# Nanobody design against YtxJ

The target is the bacillithiol system redox-active protein YtxJ from Flavobacteriales, possibly a single domain of it.

Target sequence: MENWRTLNTIEGIDAIIEASNHKPQIIFKHSTTCGISANAHHKLENDFSELEGKVDFYYLDLLANRPISNAVADKTGVLHQSPQIILLKNGEVAYTVTHLAINPTKIAEHL

Starting nanobody, numbered sequentially along the chain: QVQLVESGGGLVQPGRSLRLSCAASGYISSISLIAWYRQAPGKQRELVASILSDGTTGYADSVKGRFTISRDNGKNTVYLQMNSLKPEDTAVYYCNVGARKYWGQGTQVTVSS

Here is the predicted structure of the unmutated complex.
């Protein structure tokens, strides 16, 4: 997805949390070798219009970025899952959802 | 602004139980995630358990099956029930509200024979 940003630094996590004070931020934890992650990725691609323009959306490749995934859990208090969506608003976790429950329309209801 | 006060720590023998409480003041009703962290001497703080406003819970692998997090929104309180305690659970336990980094002062749990 051309409008998905990449989260690949620890400093990026702090920047995302701060940016959530001004615009909703989404972190999407994804594993490129997992079928359930591929399903979540397809849903997000197909229905991204529900979120487009309303959020900054960050893709986190779990296989390439394990220390950053661990830091996300530590800094947000959301224990790691794969695939996983974390929505941040006003410096807080507003919503999280995992696996087959990931749904762009449902995420948009928490904006 | 939320103030957090942990209680319920103490010295216990291995295999025993403790229940920690985190009493909150302020505007807890809008907070979606509350977590327990712990820090042993000379170690980094680690996330232990979290609970969302919808009741969804998560646990670190080291405590799964032994610890249970719960929340009572009417009392503005979060609990950590710790069963089958082991010496490696010895730490100061902190509750934390979301990513805002509001922390209590901590409560000491010591598991020793």
């Amino acid at each position: 997805m051309e409008n998905w940003r990449t989260l690949n630094t620890i400093e990026g996590i702090d920047a995302i949390i701060e940016a959530s004070n001004h615009k909703p931020q989404i972190i999407f934890k994804h594993s490129t070798t997992c079928g359930i992650s591929a399903n979540a990725h397809h849903k997000l691609e197909n229905d991204f219009s529900e979120l487009e323009g309303k959020v900054d959306f960050y893709y986190l490749d779990l296989l390439a970025n394990r220390p950053i995934s661990n830091a996300v859990a530590d800094k947000t208090g959301v224990l790691h899952q794969s695939p996983q969506i974390i929505l941040l608003k006003n410096g807080e976790v507003a919503y999280t959802v995992t696996h087959l429950a990931i749904n762009p329309t449902k995420i948009a209801e928490h904006l | 602004q939320v103030q957090l006060v942990e209680s319920g720590g103490g010295l216990v023998q291995p295999g025993r139980s403790l229940r920690l409480s985190c009493a909150a003041s302020g505007y807890i009703s809008s907070i979606s995630l509350i977590a327990w962290y712990r820090q042993a001497p000379g170690k980094q703080r680690e996330l232990v358990a979290s609970i969302l406003s919808d009741g969804t819970t998560g646990y670190a692998d080291s405590v799964k099956g032994r610890f249970t997090i719960s929340r009572d929104n009417g009392k503005n309180t979060v609990y950590l029930q710790m069963n089958s305690l082991k010496p490696e659970d010895t730490a100061v336990y902190y509750c934390n509200v979301g990513a805002r980094k509001y922390w209590g002062q901590g409560t000491q749990v010591t598991v020793s024979s």

All structures and outcomes here come from computational prediction and assessment of the interface, not from measurement.

## CDR3 and the surrounding binding face

What happens when the binder's CDR3 takes two swaps, Gly98 to Glu and Arg100 to Asn?

Result: The pair is predicted to be neutral, so the starting design remains the current lead. Gly98 only grazes the target's Thr76, and Glu98 likewise makes little contact. Position 100 trades a salt bridge with the target's Glu92 for a hydrogen bond to the Asp74 backbone and packing against Lys75. Gains and losses may cancel.

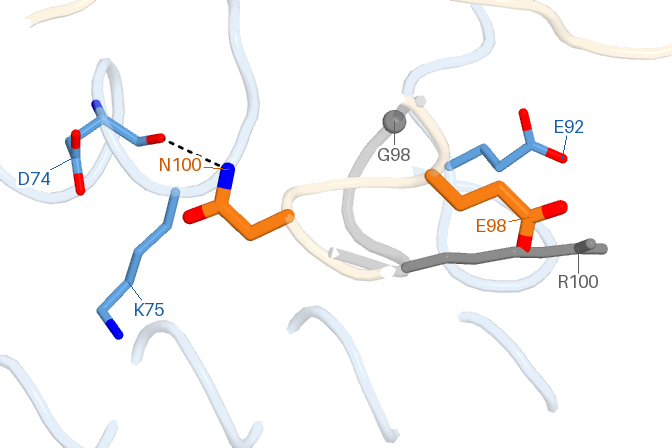
Gly98 to Glu and Arg100 to Asn near target Asp74, Lys75 and Glu92, with the old binder overlaid on the new pose, old side chains gray, new ones orange and target residues blue. Dashes in these pictures mark polar contacts in a single prediction; a bond that most other predictions lack is treated as absent in the text.

How does Gly98 to Asn fare on its own?

Result: It ranks about level with the current lead and is set aside. The new amide hydrogen-bonds to the target's Gly91 backbone and rests against Glu92. However, the binder's Arg100 loses its salt bridge to Glu92, perhaps offsetting the gain.

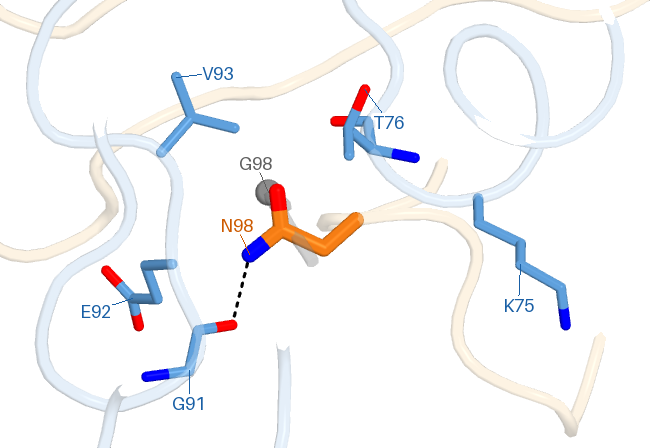
Gly98 to Asn, with target Lys75, Thr76, Gly91, Glu92 and Val93.

What about Ala35 to Gly in CDR1, together with Tyr59 to Pro in CDR2?

Result: The predicted effect is strongly negative, and both are dropped. The original residues only brush the target's Gly77 and Leu79, respectively, and the candidate cannot be placed reliably on the target. Glycine loosens a backbone and proline constrains it, so either might disturb the nanobody's fold.

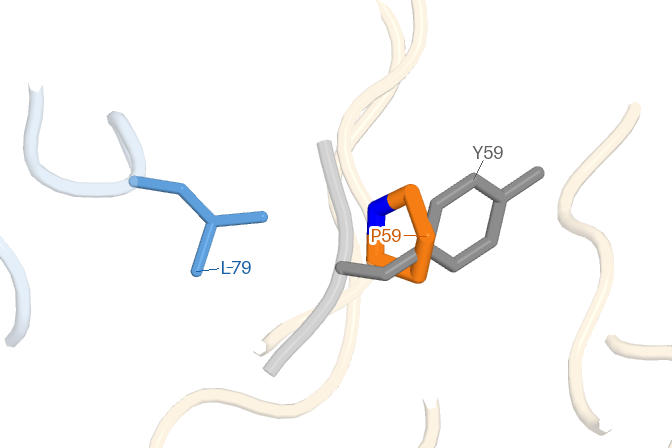
Tyr59 to Pro, with target Leu79.

What does Gly98 to Arg do?

Result: This candidate outperforms the starting design in silico and becomes the current lead. Where glycine offers almost nothing, arginine hydrogen-bonds to the target's Asn90 backbone and lies against Glu92. The binder's Ser32 also engages Glu92, and its Leu52 gains packing on the target's Tyr95, although Arg100 loses its salt bridge. Arginine's reach and multiple hydrogen-bond donors probably suit this acidic site beside a loop.

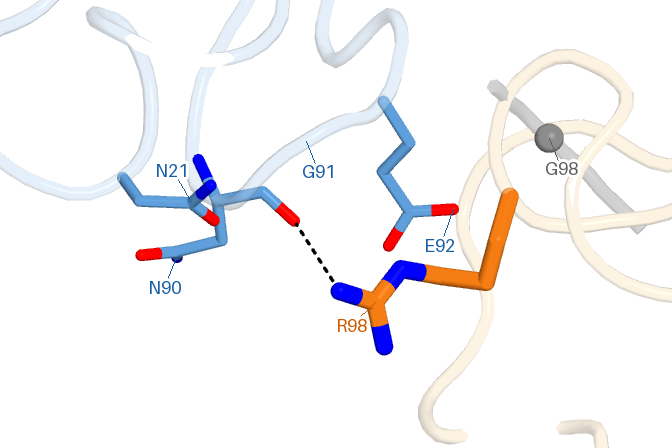
Gly98 to Arg, with the old binder overlaid on the new pose, near target Asn90, Gly91 and Glu92.

## The target's Gly77 to Leu79 loop

How does the interface respond to Leu33 to Ile in CDR1?

Result: The swap is predicted to be severely damaging, and leucine stays. Isoleucine keeps the contacts with the target's Gly77 and Val93 and adds Val78. Elsewhere, the binder's Arg98 exchanges its Asn90 hydrogen bond for a Glu92 salt bridge, and Leu52 leaves the target's Tyr95. Branching next to the backbone may shift how the binder sits, though the contacts hardly explain so large a drop.

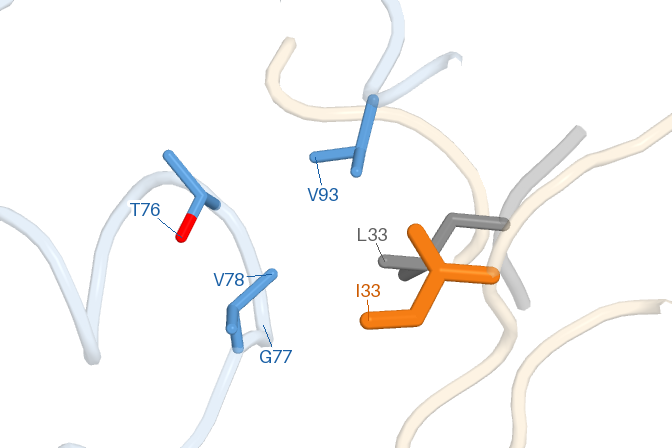
Leu33 to Ile, with target Thr76, Gly77, Val78 and Val93.

What follows from Ser50 to His in CDR2?

Result: The candidate ranks higher and takes over as the current lead. Serine hydrogen-bonds to the target's Gly77 backbone, whereas histidine bonds to the Leu79 backbone and packs against Val78 and Leu79. The binder's Leu33 and framework Leu47 also gain contact with Val78. A polar ring plausibly suits a loop that presents both nonpolar side chains and exposed backbone.

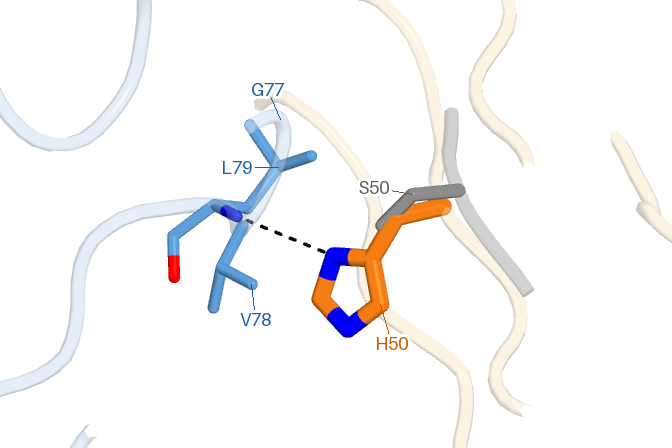
Ser50 to His, with target Gly77, Val78 and Leu79.

## Around the target's Asp74 and Glu92

What is the effect of Arg100 to Asn in this setting?

Result: It underperforms in silico and is not kept. In the current lead, Arg100 packs on the target's Asp74 and Lys75 and forms a salt bridge with Asp74. Asparagine offers only a hydrogen bond to that residue's backbone. Losing charge and reach probably matters here, while the earlier neutral pair involved a different position 98 and a different partner for Arg100.

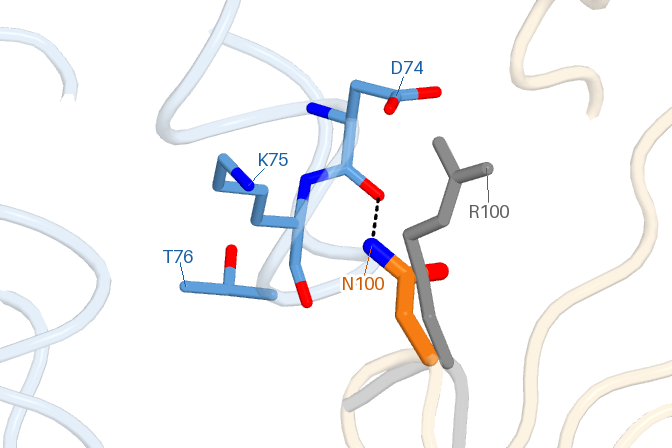
Arg100 to Asn, with target Asp74, Lys75 and Thr76.

Where does Arg98 to His rank?

Result: It ranks far lower, so arginine remains. Both side chains pack against the target's Glu92, but with histidine the binder's Leu52 loses the target's Tyr95. The shorter, mostly uncharged ring may fail to support the arrangement that arginine allows.

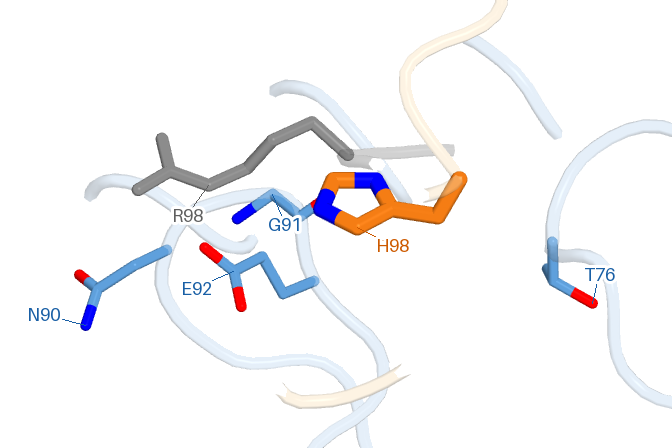
Arg98 to His, with target Thr76, Asn90, Gly91 and Glu92.

How do Leu33 to Val and Arg98 to Lys perform together?

Result: The combination is predicted to be highly deleterious and is discarded. Valine touches the same target residues as leucine, and lysine adds a salt bridge to the target's Glu92. Yet the binder loses Ser32's backbone hydrogen bond to Glu92 and Leu52's packing on Tyr95. Valine branches early like isoleucine, which makes it a suspect, but neither swap is isolated.

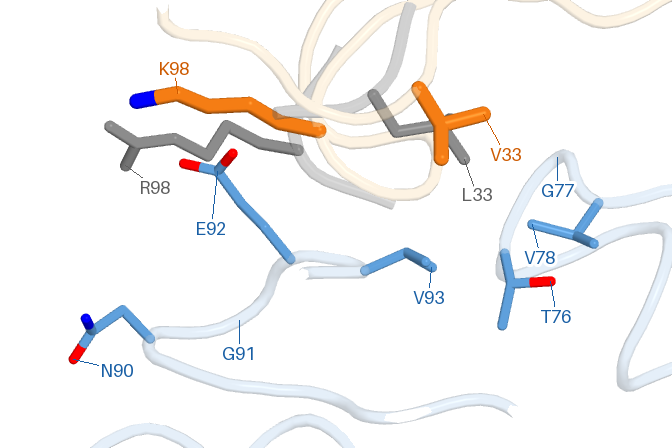
Leu33 to Val and Arg98 to Lys, with target Gly77, Val78, Glu92 and Val93 among those drawn.

## The interface rim and the loop beside it

What comes of Thr56 to Asn with Tyr59 to Leu, both in CDR2?

Result: The pair is predicted to be beneficial and is carried forward in the current lead. Before and after, position 56 merely skims the target's Thr96, and position 59 its Leu79. The only new packing is between the binder's Ala35 and the target's Gly77. A subtle resettling is possible, but the contacts explain little, and neither swap can take sole credit.

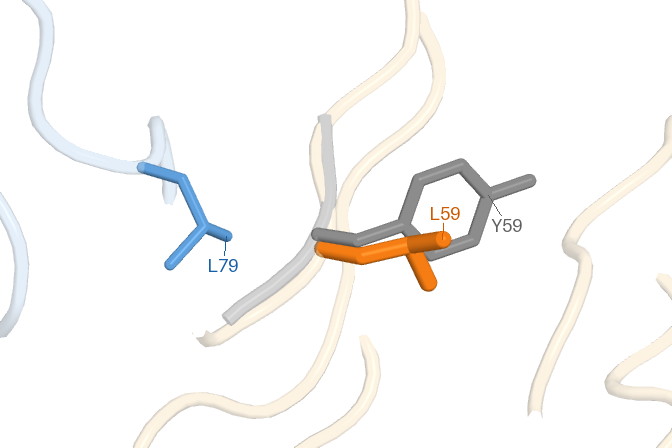
Tyr59 to Leu, with target Leu79.

What happens with Ala35 to Arg?

Result: It underperforms by a wide margin in silico, and alanine is retained. Like alanine, arginine packs on the target's Gly77, and it adds hydrogen bonds to the Thr76 and Gly77 backbones and a salt bridge to Glu92. Meanwhile, the binder's Leu33 loses Gly77 and Val78, and its Ser32 loses a hydrogen bond to Glu92. The bulky side chain seems to crowd out its neighbours.

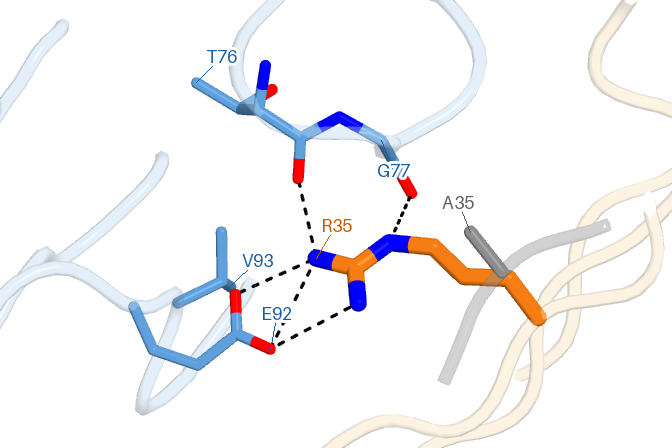
Ala35 to Arg, with target Thr76, Gly77, Glu92 and Val93.

How does the binder fare with Ile31 to Leu in CDR1 and Asp54 to Phe in CDR2?

Result: The predicted effect is negative, so neither is adopted. The original residues lightly touch the target's Glu92 and Tyr95, respectively, while their replacements find no stable partner. The binder's Leu52 again loses Tyr95, which may account for the decline, although either swap could be responsible.

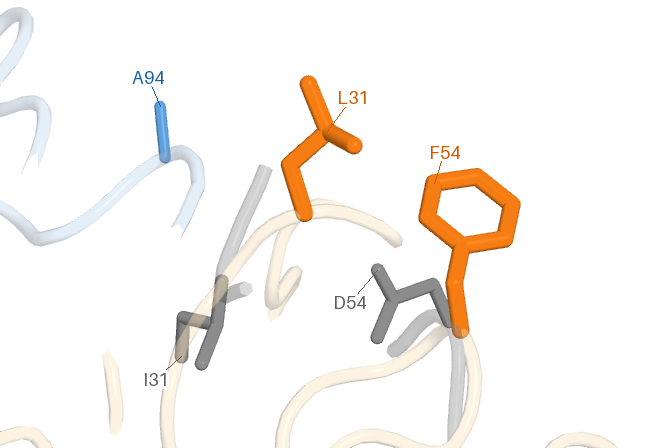
Ile31 to Leu and Asp54 to Phe, with the old binder overlaid on the new pose, near target Ala94.

What does the charge reversal Arg100 to Asp do?

Result: This swap is predicted to be damaging and is left behind. Arginine's packing on the target's Asp74 and Lys75 disappears along with its salt bridge, and aspartate makes no lasting contact, perhaps because Asp74 repels it. The binder's framework Arg45 pairs with Asp74 instead, but its Ala99 loses the target's Ile17.

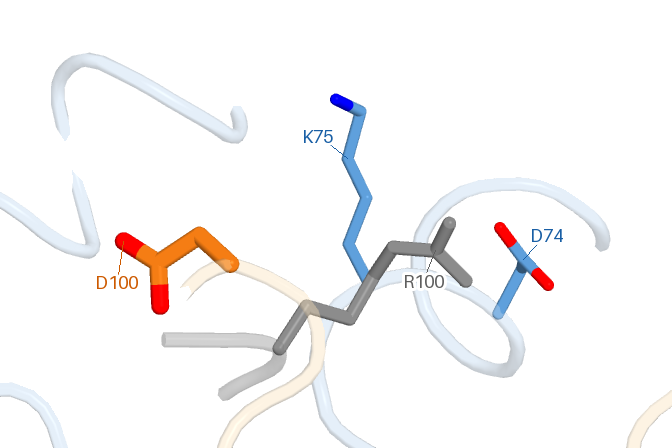
Arg100 to Asp, with target Asp74 and Lys75.

How does His50 to Ile compare with the current lead?

Result: It ranks much lower, with no dependable model of the complex, and histidine stays. Histidine both packs on the target's Val78 and Leu79 and hydrogen-bonds to the Leu79 backbone. Serine also bonds to this loop, whereas isoleucine's side chain cannot, suggesting that the position needs a polar group.

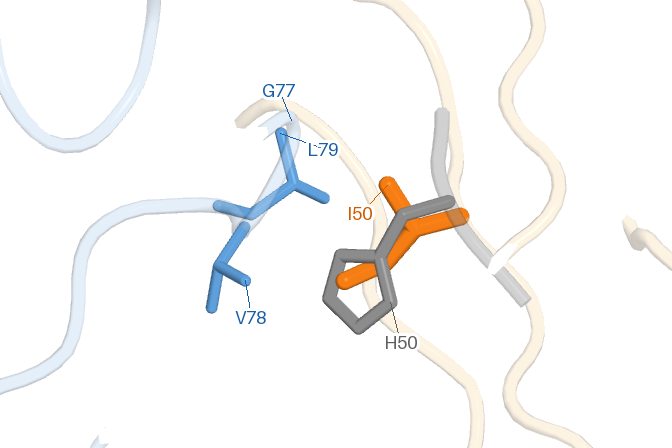
His50 to Ile, with target Gly77, Val78 and Leu79.

## CDR1 and CDR2 along the edges

What is the outcome of Ser30 to Asp in CDR1?

Result: The swap is predicted to be tolerated but brings no gain, so the current lead stands. Both residues sit at the fringe of the target's Glu92, probably too far away for charge to matter much. The binder's Ala35 loses its packing on the target's Gly77 without evident cost.

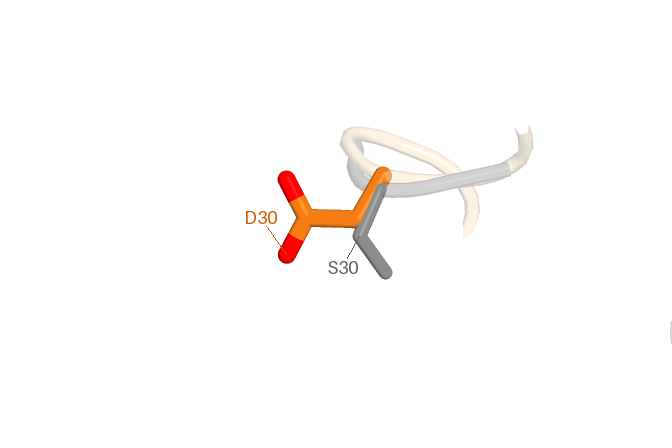
Ser30 to Asp, with no target residue near enough to draw.

What about Gly58 to Ala in CDR2?

Result: The candidate underperforms in silico and is dropped. Glycine scarcely reaches the target's Leu79, while alanine packs against it. The contacts do not explain the decline, though the methyl group might crowd the site or restrict the binder's backbone.

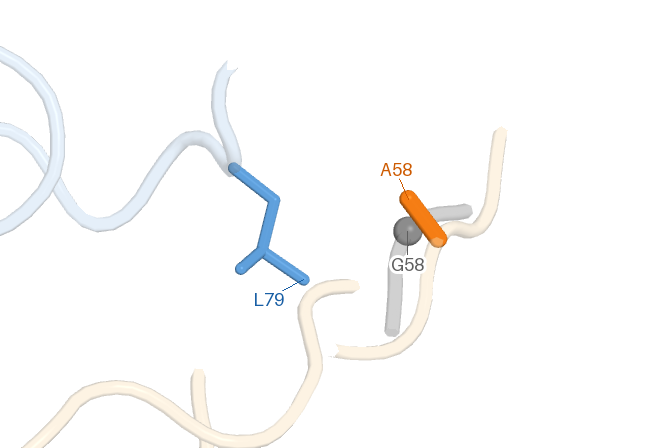
Gly58 to Ala, with target Leu79.

How does Asp54 to Asn fare?

Result: It is predicted to be deleterious, so aspartate is kept. Both side chains make only glancing contact with the target's Tyr95, and the contacts offer no explanation. Aspartate's charge might help shape CDR2, which would also fit the candidate carrying Phe54.

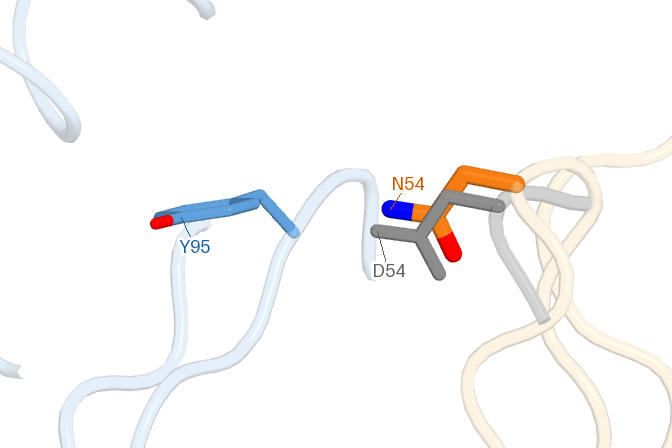
Asp54 to Asn, with target Tyr95.

What happens when Ser30 to Asp is combined with Ser32 to Val?

Result: The pair ranks lower and is not taken up. Asp30 makes no consistent contact. Ser32 packs on the target's Glu92, bonds to it through its own backbone, and hydrogen-bonds to the Val93 backbone. Valine replaces all this with packing on Val93 and Ala94, while the binder's Ala35, Leu52 and Ala99 each lose a contact. Since Asp30 alone is tolerated, valine's bulk is the likelier cause.

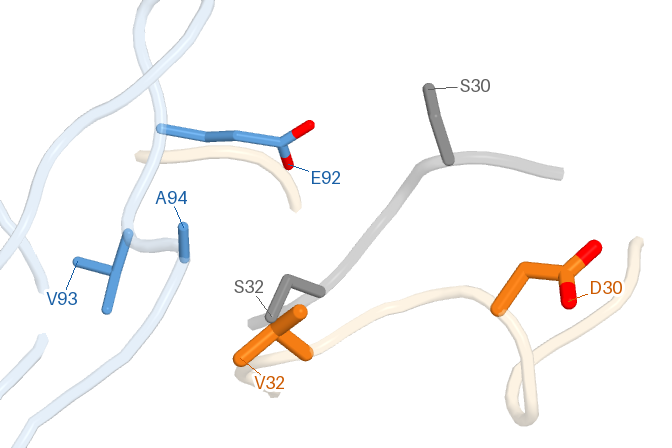
Ser30 to Asp and Ser32 to Val, with target Glu92, Val93 and Ala94.

What does Ser32 to Ala do?

Result: The swap is predicted to be neutral, leaving the current lead unchanged. Alanine still packs on the target's Glu92 but makes neither of serine's hydrogen bonds. Set beside valine, this suggests that small size matters more here than hydrogen bonding.

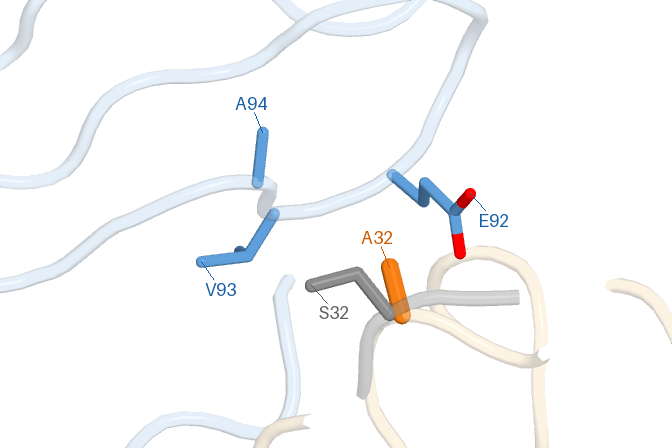
Ser32 to Ala, with target Glu92, Val93 and Ala94.

## The whole interface

The best design carries Ser50 to His, Thr56 to Asn, Tyr59 to Leu and Gly98 to Arg. It far outperforms the starting nanobody in silico, and its interface is predicted with confidence.

Final sequence: QVQLVESGGGLVQPGRSLRLSCAASGYISSISLIAWYRQAPGKQRELVAHILSDGNTGLADSVKGRFTISRDNGKNTVYLQMNSLKPEDTAVYYCNVRARKYWGQGTQVTVSS

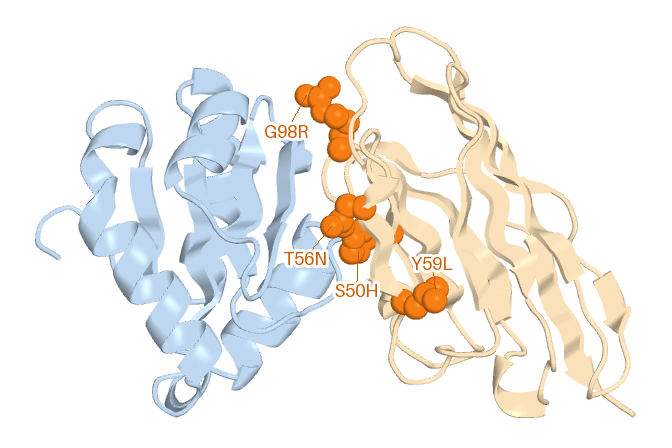
The final complex, with the target pale blue, the binder pale orange and side chains that differ from the start as orange spheres.

Against the target's Gly77 to Leu79 loop, the predictions favor binder leucines at 33 and 47, a small alanine at 35, and histidine at 50 for both packing and backbone hydrogen bonding. The binder's Tyr37 bonds to the backbone of the neighbouring target helix at Asp74.

Beside the target's acidic residues, they favor two binder arginines: Arg98 at Asn90 and Glu92, and Arg100 at Asp74 and Lys75. Between them, Ala99 rests on the target's Ile17. Along the target's Glu92 to Thr96 strand, they favor serine or alanine at binder position 32, and Leu52 packed on Tyr95, a contact lost in several lower-ranking candidates. At the binder's rim, they favor keeping Asp54 and Gly58, with Asn56 and Leu59 as a pair.

The predictions argue against side chains that branch next to the backbone at binder positions 32, 33 and 50, against bulk at 35, and against replacing either arginine. An added salt bridge is no guarantee of a better predicted fit, especially when the surrounding packing gives way.